# Shaping a minibinder for a GNAT family acetyltransferase

The starting design is a helical minibinder of 94 residues, set against a GNAT family acetyltransferase from Ligilactobacillus saerimneri. All structures and binding effects described here are computed, not measured.

Target sequence: MEMVVNPKLNRSELITFFDSAGWDKENIENLRKGLKKSHVIAAFEEGKLVGLVRAISDYATTAYIQDLLVLPEYEDSQLGADLIRHSVRYFDSLNHIAVLSARADDKTDRFFRYLGFDKEQDIGYGAYVLR

Starting design: SEELSDEEIEEVLEEYAEMLREIMPRPISDEDMEELLEIMRKKLKEGKYTATPEEREIILRILRAMFGDDQDDDDVDDMFNFIKYLRDKVRARN

The binder's helix 4 lies along one target helix, with Asp78 at the target's Ser12, Phe82 against Ile15, and Tyr85 and Lys89 at Asp19. Its Asp74 and Asp75 form salt bridges with the target's Lys8 and Arg32. From helix 1, Met19, Glu22 and Ile23 meet the target's loop at Lys25, while the binder's Phe67 and Gln71 engage the target's Arg11.

Each step makes substitutions in the binder and compares the result with the incumbent, the best design so far.

## Step 1: Met19Asn and Ile23Asp

Problem: What happens when Met19Asn and Ile23Asp make helix 1 more polar?

Solution: The variant ranks far worse. Met19 and Ile23 rest against the target's Lys25, and Ile23 also touches Arg11 and Ile15. With the polar pair, no reliable pose emerges. Lost nonpolar packing is a likely cause, though neither substitution can be singled out.

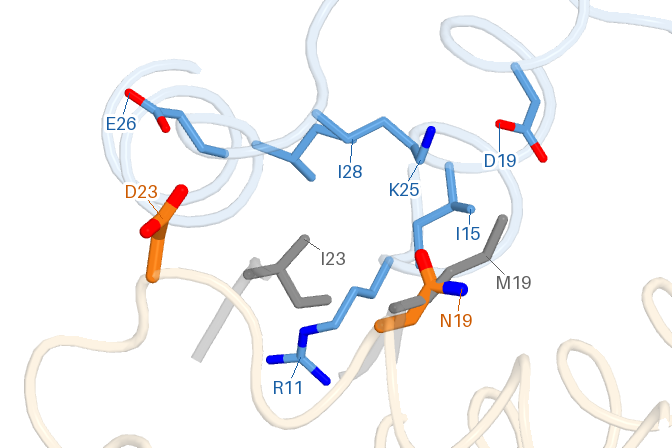
Ile23Asp and Met19Asn laid onto the earlier pose near the target's Arg11, Ile15 and Lys25, with old side chains gray, new ones orange and target residues blue. Only one of the repeated predictions is pictured each time, with dashes for its possible hydrogen bonds; some don't hold up in repeat predictions, and the text doesn't count them.

## Step 2: Met19Gly and Tyr85Lys

Problem: How does the design fare with Met19Gly in helix 1 and Tyr85Lys in helix 4?

Solution: It ranks worse, and its placement becomes uncertain. Glycine removes the side chain that meets the target's Lys25. Lysine could pair with the target's Asp19, but gives up a ring that lies against Thr16 and Asp19 and hydrogen-bonds to the latter. Either loss may matter.

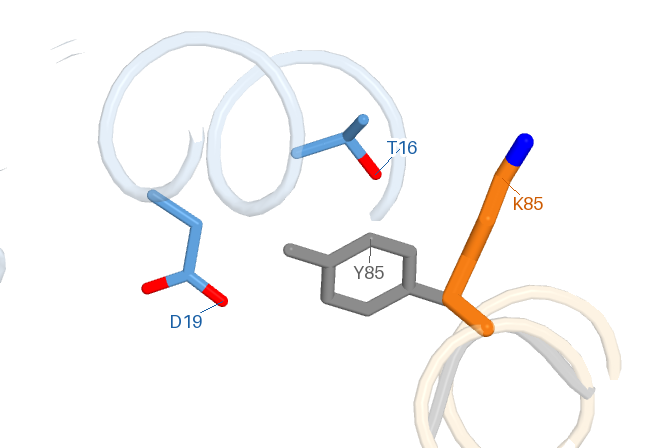
Tyr85Lys laid onto the earlier pose beside the target's Thr16 and Asp19.

## Step 3: Asp74Glu

Problem: Does lengthening an acid in helix 4 with Asp74Glu make a difference?

Solution: The modelled interaction gets stronger, and this variant becomes the incumbent. Both acids form a salt bridge with the target's Lys8, but glutamate's extra methylene may allow a more comfortable geometry. Elsewhere, the binder's Ile23 gains contact with the target's Ile28.

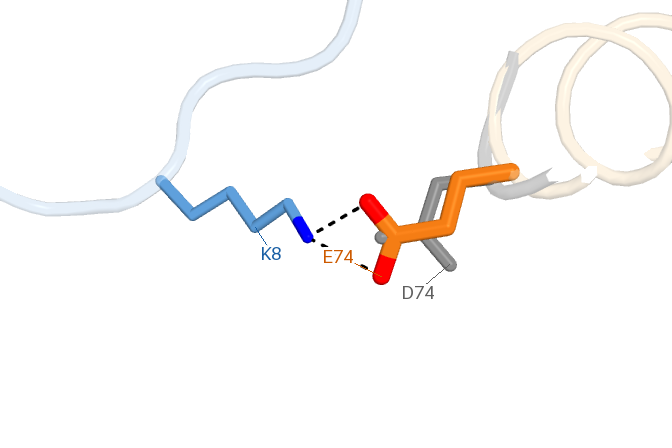
Asp74Glu with the target's Lys8.

## Step 4: Met79Glu

Problem: What comes of adding an acid to helix 4 through Met79Glu?

Solution: The design ranks worse. Met79 has no lasting target contact, whereas glutamate forms a salt bridge with the target's Arg11. However, the binder's Glu22 loses a hydrogen bond to the target's Lys25 backbone, and Ile23 leaves Ile28. In this setting, those losses may outweigh the gain.

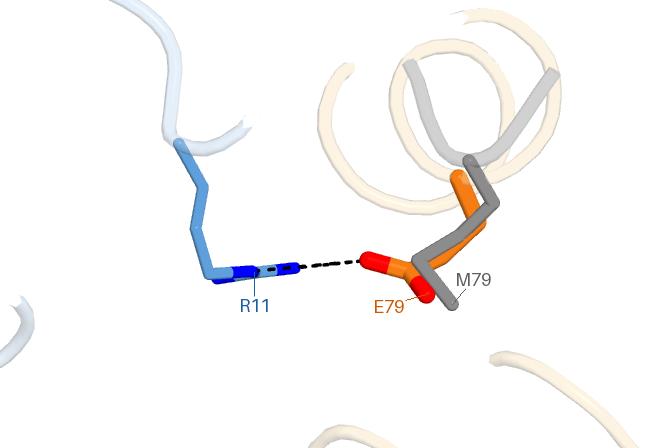
Met79Glu with the target's Arg11.

## Step 5: Asp75Gln

Problem: What follows when Asp75Gln removes a charge from helix 4?

Solution: The modelled interaction gets much weaker, with no dependable pose. In the incumbent, Asp75 only grazes the target's Arg11 and Arg32, so direct contact explains little. A negative charge near these arginines may help even without a steady salt bridge.

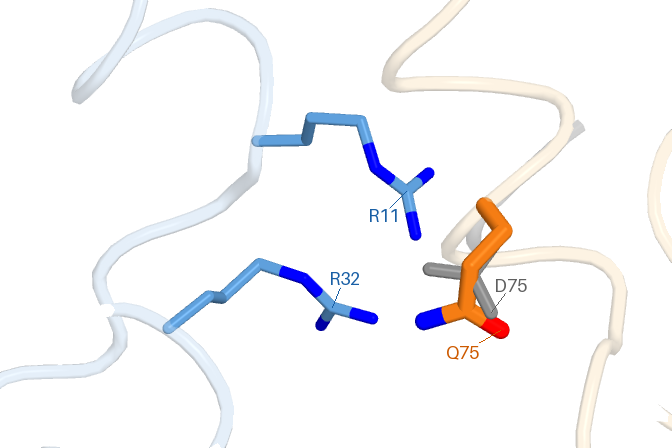
Asp75Gln laid onto the earlier pose near the target's Arg11 and Arg32.

## Step 6: Glu74Tyr

Problem: How does an aromatic ring, introduced by Glu74Tyr, suit helix 4?

Solution: This variant ranks far worse and cannot be placed with confidence. Neutral tyrosine cannot reproduce glutamate's salt bridge with the target's Lys8, which suggests that the position needs an acid.

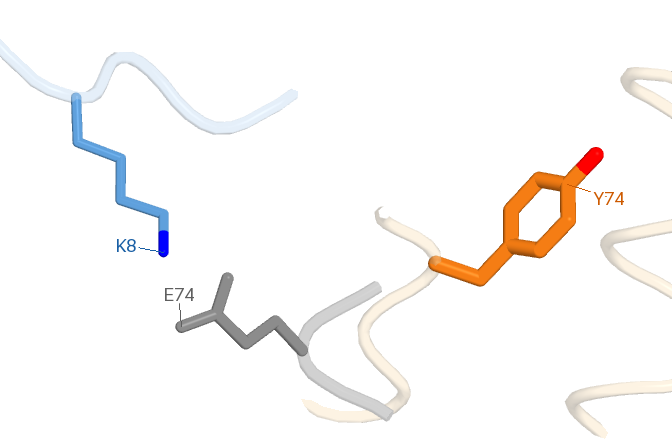
Glu74Tyr laid onto the earlier pose beside the target's Lys8.

## Step 7: Glu14Arg and Ile23Gln

Problem: What do Glu14Arg and Ile23Gln, both in helix 1, do together?

Solution: They make the modelled interaction much weaker and leave the pose unresolved. Glu14 has no regular target partner, while Ile23 sits among the target's Arg11, Ile15, Lys25 and Ile28. Polar glutamine in that patch is the natural suspect, but the charge reversal may contribute.

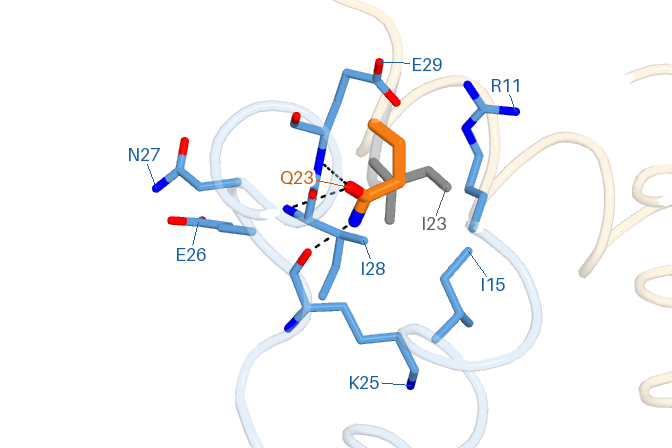
Ile23Gln with the target's Arg11, Ile15 and residues Lys25 through Glu29.

## Step 8: Glu22Lys and Pro25Leu

Problem: What is the effect of Glu22Lys in helix 1 with Pro25Leu in the following loop?

Solution: The pair ranks better and is carried forward. Glu22 touches and hydrogen-bonds to the target's Lys25, but lies near the like-charged Asp24. Lysine removes that repulsion and only brushes the target's Lys25 and Glu26. Leucine rests on the target's Glu29, as proline does. Charge relief or a more adaptable loop could explain the gain.

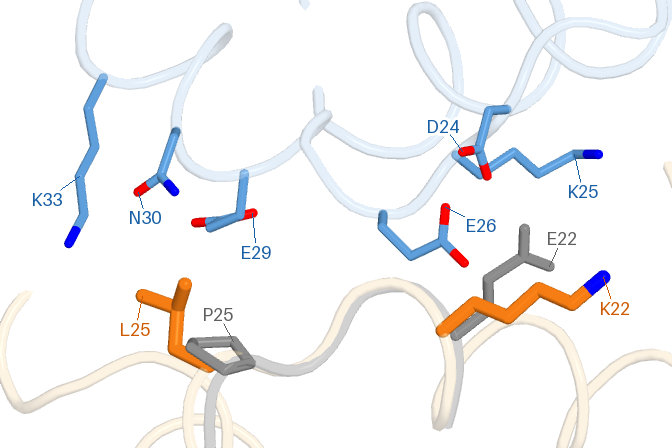
Glu22Lys and Pro25Leu with the target's Asp24, Lys25, Glu26, Glu29, Asn30 and Lys33.

## Step 9: Phe82Ile

Problem: What happens when Phe82Ile trades a ring for a branched side chain in helix 4?

Solution: The modelled interaction strengthens, giving a new incumbent. Phenylalanine contacts the target's Ile15; isoleucine keeps that contact and adds Ser12. The binder's Met19 now reaches Ile15 too, so the smaller side chain may let the surfaces fit more closely.

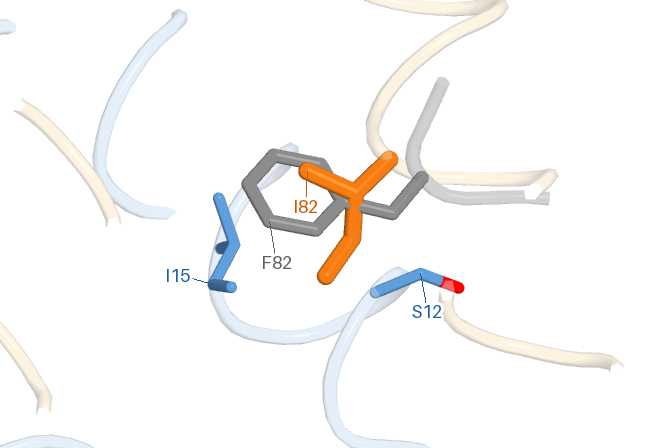
Phe82Ile with the target's Ser12 and Ile15.

## Step 10: Arg56Lys

Problem: Does exchanging basic residues in helix 3, Arg56Lys, matter?

Solution: It ranks worse. Neither side chain holds a target contact. The binder's Asp78 loses its hydrogen bond to the target's Ser12 backbone, while Tyr85 gains one to the Ser20 backbone. The effect seems indirect, and the contacts do not settle its cause.

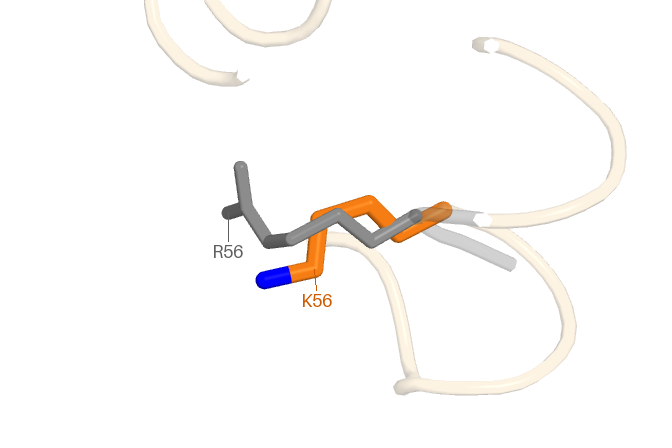
Arg56Lys, with no target residue close enough to be drawn.

## Step 11: Ile23Leu and Asp78Trp

Problem: How do Ile23Leu in helix 1 and Asp78Trp in helix 4 fare?

Solution: The design ranks far worse and finds no convincing pose. Ile23 touches the target's Ile15 and Lys25. Asp78 nestles against the target's Asn10 and Ser12, hydrogen-bonding to the Ser12 hydroxyl and the backbone of Arg11 and Ser12. Bulky tryptophan is unlikely to replace that network, although leucine may also be costly.

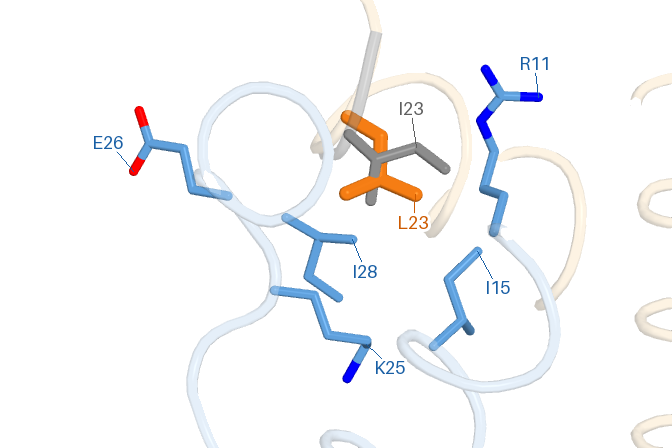
Ile23Leu laid onto the earlier pose near the target's Arg11, Ile15, Lys25 and Ile28.

## Step 12: Phe67Ile

Problem: What does Phe67Ile, replacing a ring in helix 3, do?

Solution: The modelled interaction becomes much weaker. Phenylalanine lies against the target's Arg11 and Glu29, but isoleucine retains only Glu29. The binder's Met19 and Ile23 also leave the target's Lys25, and new binder backbone hydrogen bonds to Asn27 and Ile28 do not compensate. A flat ring probably suits the arginine better.

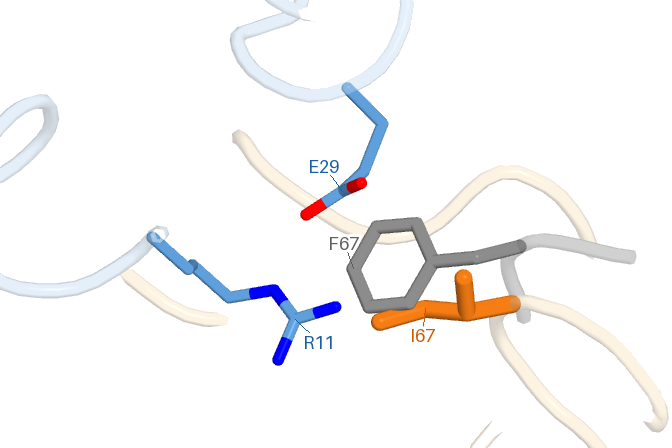
Phe67Ile with the target's Arg11 and Glu29.

## Step 13: Glu74Ala and Tyr85Ser

Problem: What results from shortening side chains in helix 4 with Glu74Ala and Tyr85Ser?

Solution: The variant ranks far worse. Neither small residue keeps a steady contact, so the salt bridge to the target's Lys8 disappears along with the tyrosine's hold on Thr16 and Asp19. The binder's Ile23 also leaves the target's Ile15. New links from Phe67 and Asp70 to the target's Lys33 evidently fall short of covering the combined loss.

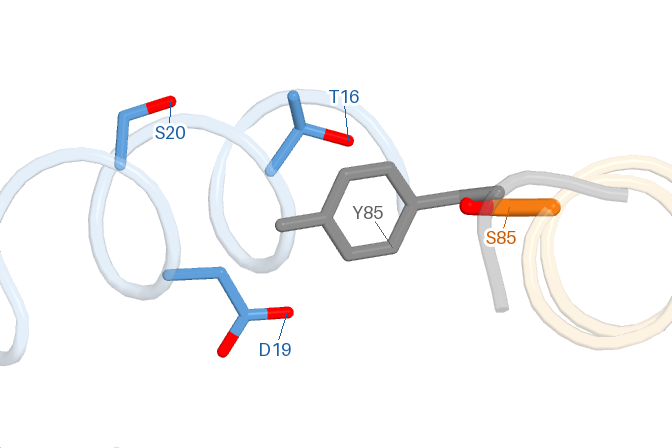
Tyr85Ser with the target's Thr16, Asp19 and Ser20.

## Step 14: Ile23Leu

Problem: What does Ile23Leu do by itself in helix 1?

Solution: Alone, it ranks far worse. Leucine keeps the target's Ile15 but exchanges Lys25 for Ile28, and the binder's Met19 loses Lys25 as well. Since the residues are isomers, shape appears to matter beyond hydrophobicity. The result of step 11 therefore cannot be pinned on tryptophan.

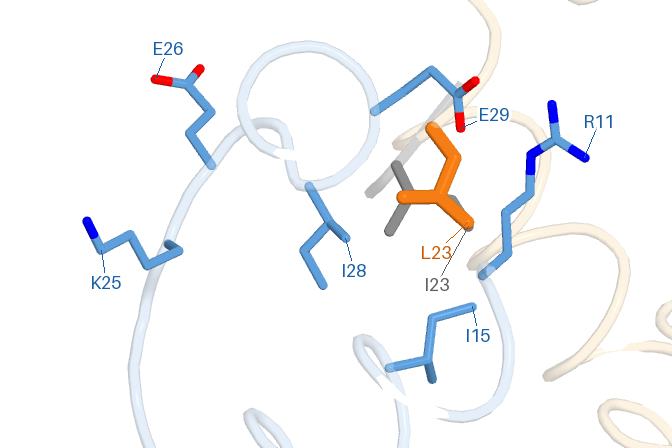
Ile23Leu with the target's Arg11, Ile15, Lys25, Glu26, Ile28 and Glu29.

## Step 15: Ile23Ala

Problem: How does the smaller Ile23Ala compare with the incumbent?

Solution: The modelled interaction gets weaker. Where isoleucine sits against the target's Ile15 and Lys25, alanine only skims Ile15, Ile28 and Glu29. The binder's Met19 loses the target's Lys25 and Ile82 loses Ile15, though Lys22 gains a salt bridge with Asp24. The drop is milder than with leucine, so underfilling may cost less than the wrong branching.

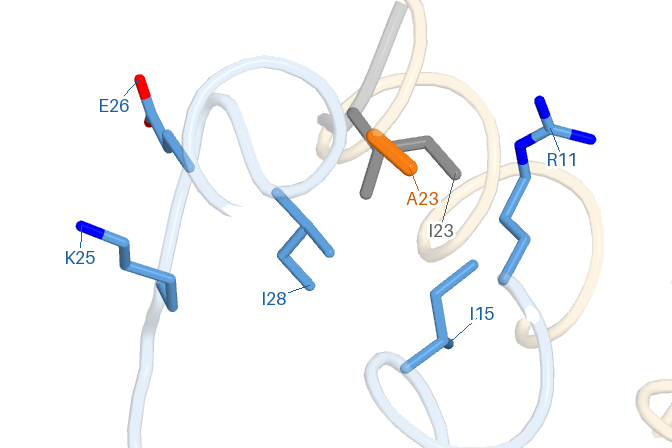
Ile23Ala with the target's Arg11, Ile15, Lys25, Glu26 and Ile28.

## Step 16: Asp78Ser and Asn81Pro

Problem: What happens to the design with Asp78Ser and Asn81Pro in helix 4?

Solution: It ranks far worse, without a trustworthy pose. Serine lacks the carboxylate that hydrogen-bonds to the target's Arg11 and Ser12. Asn81 has only a light touch on the target's Ser12, but proline can disrupt a helix. Either could be responsible.

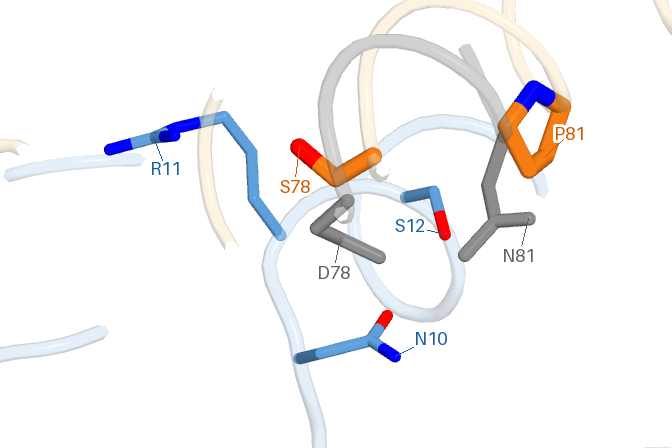
Asp78Ser and Asn81Pro laid onto the earlier pose by the target's Asn10, Arg11 and Ser12.

## Step 17: Gln71Met

Problem: How does Gln71Met affect the loop before helix 4?

Solution: A much weaker modelled interaction results. Glutamine hydrogen-bonds to the target's Arg11, which methionine scarcely reaches. The binder's Phe67 also loses Arg11, and Met19 and Ile23 lose the target's Lys25, although Tyr85 gains hydrogen bonds to Ser20. The amide may hold the arginine in place for neighbouring contacts.

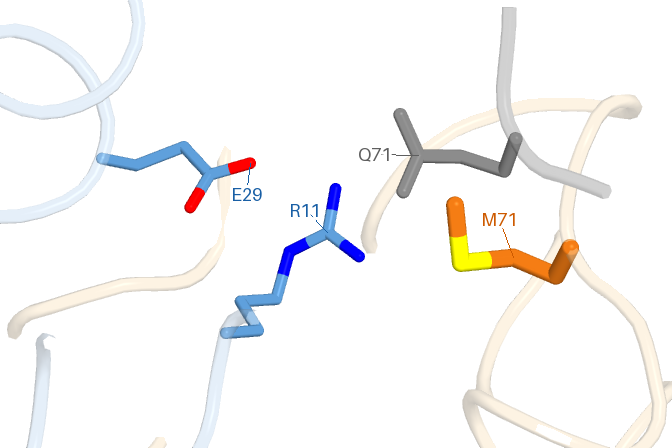
Gln71Met with the target's Arg11 and Glu29.

## Step 18: Met79Glu

Problem: What does Met79Glu do in helix 4 of the present incumbent?

Solution: This time it ranks better and is kept. Glutamate again turns a position without steady contact into a salt bridge with the target's Arg11. The binder's Leu25, Phe67 backbone and Asp70 all gain the target's Lys33, while Met19 loses Lys25 and Ile23 loses Ile15. Since step 4, the binder has acquired Glu22Lys, Pro25Leu and Phe82Ile, which may let it accommodate the same bridge more easily.

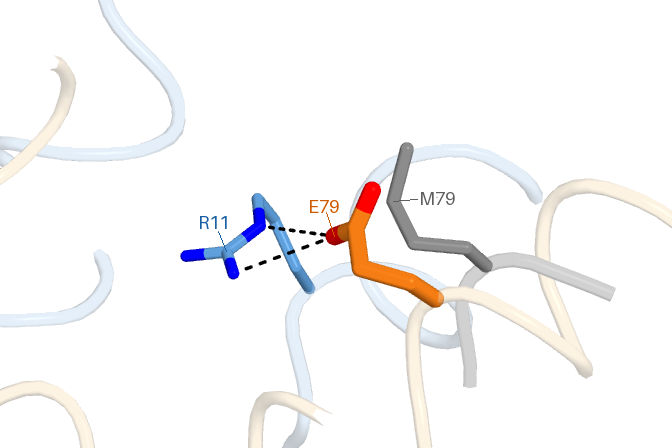
Met79Glu with the target's Arg11.

## Step 19: Ser5Thr and Arg26Lys

Problem: What do the loop substitutions Ser5Thr and Arg26Lys change?

Solution: The ranking is about the same, and the incumbent stays. Neither position has a persistent target contact before or after, consistent with the lack of effect.

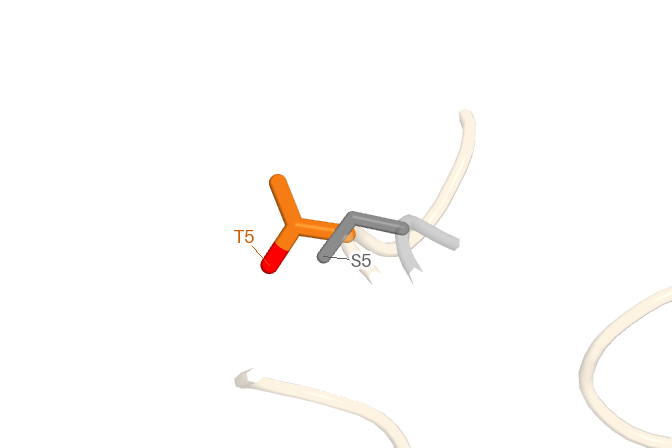
Ser5Thr, with no target residue close enough to be drawn.

## What this target wants

The best design comes from step 18 and carries Glu22Lys, Pro25Leu, Asp74Glu, Met79Glu and Phe82Ile. It ranks far better than the start, with a confidently predicted interface.

Final design: SEELSDEEIEEVLEEYAEMLRKIMLRPISDEDMEELLEIMRKKLKEGKYTATPEEREIILRILRAMFGDDQDDEDVDDEFNIIKYLRDKVRARN

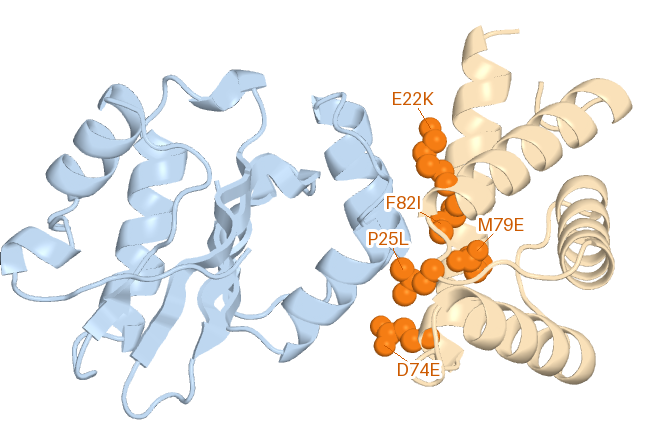
The whole final complex, with the target pale blue, the binder pale orange and side chains that differ from the start as orange spheres.

The predictions favor acids on helix 4 facing the target's basic residues: Glu74 for Lys8, Asp75 for Arg32 and, in the final background, Glu79 for Arg11. They also favor the binder's Phe67 ring and Gln71 amide at that same arginine.

Around the target's Ile15 and Lys25, the modelled preference is for specific nonpolar shapes, with isoleucine at binder positions 23 and 82 and Met19 alongside. The binder's Lys22 and Leu25 are favored as a pair, near the target's acidic loop residues and its Glu29 and Lys33.

The final model also has the binder's Asp78 hydrogen-bonded around the target's Ser12, Tyr85 and Lys89 at Asp19, and Asp70 at Lys33. These look worth keeping, though none is tested alone.

The predictions argue against neutralizing binder positions 74 and 75, removing the ring at 67 or the amide at 71, and reshaping or shrinking Ile23. They also caution against judging a new salt bridge in isolation, because its value can depend on the rest of the binder.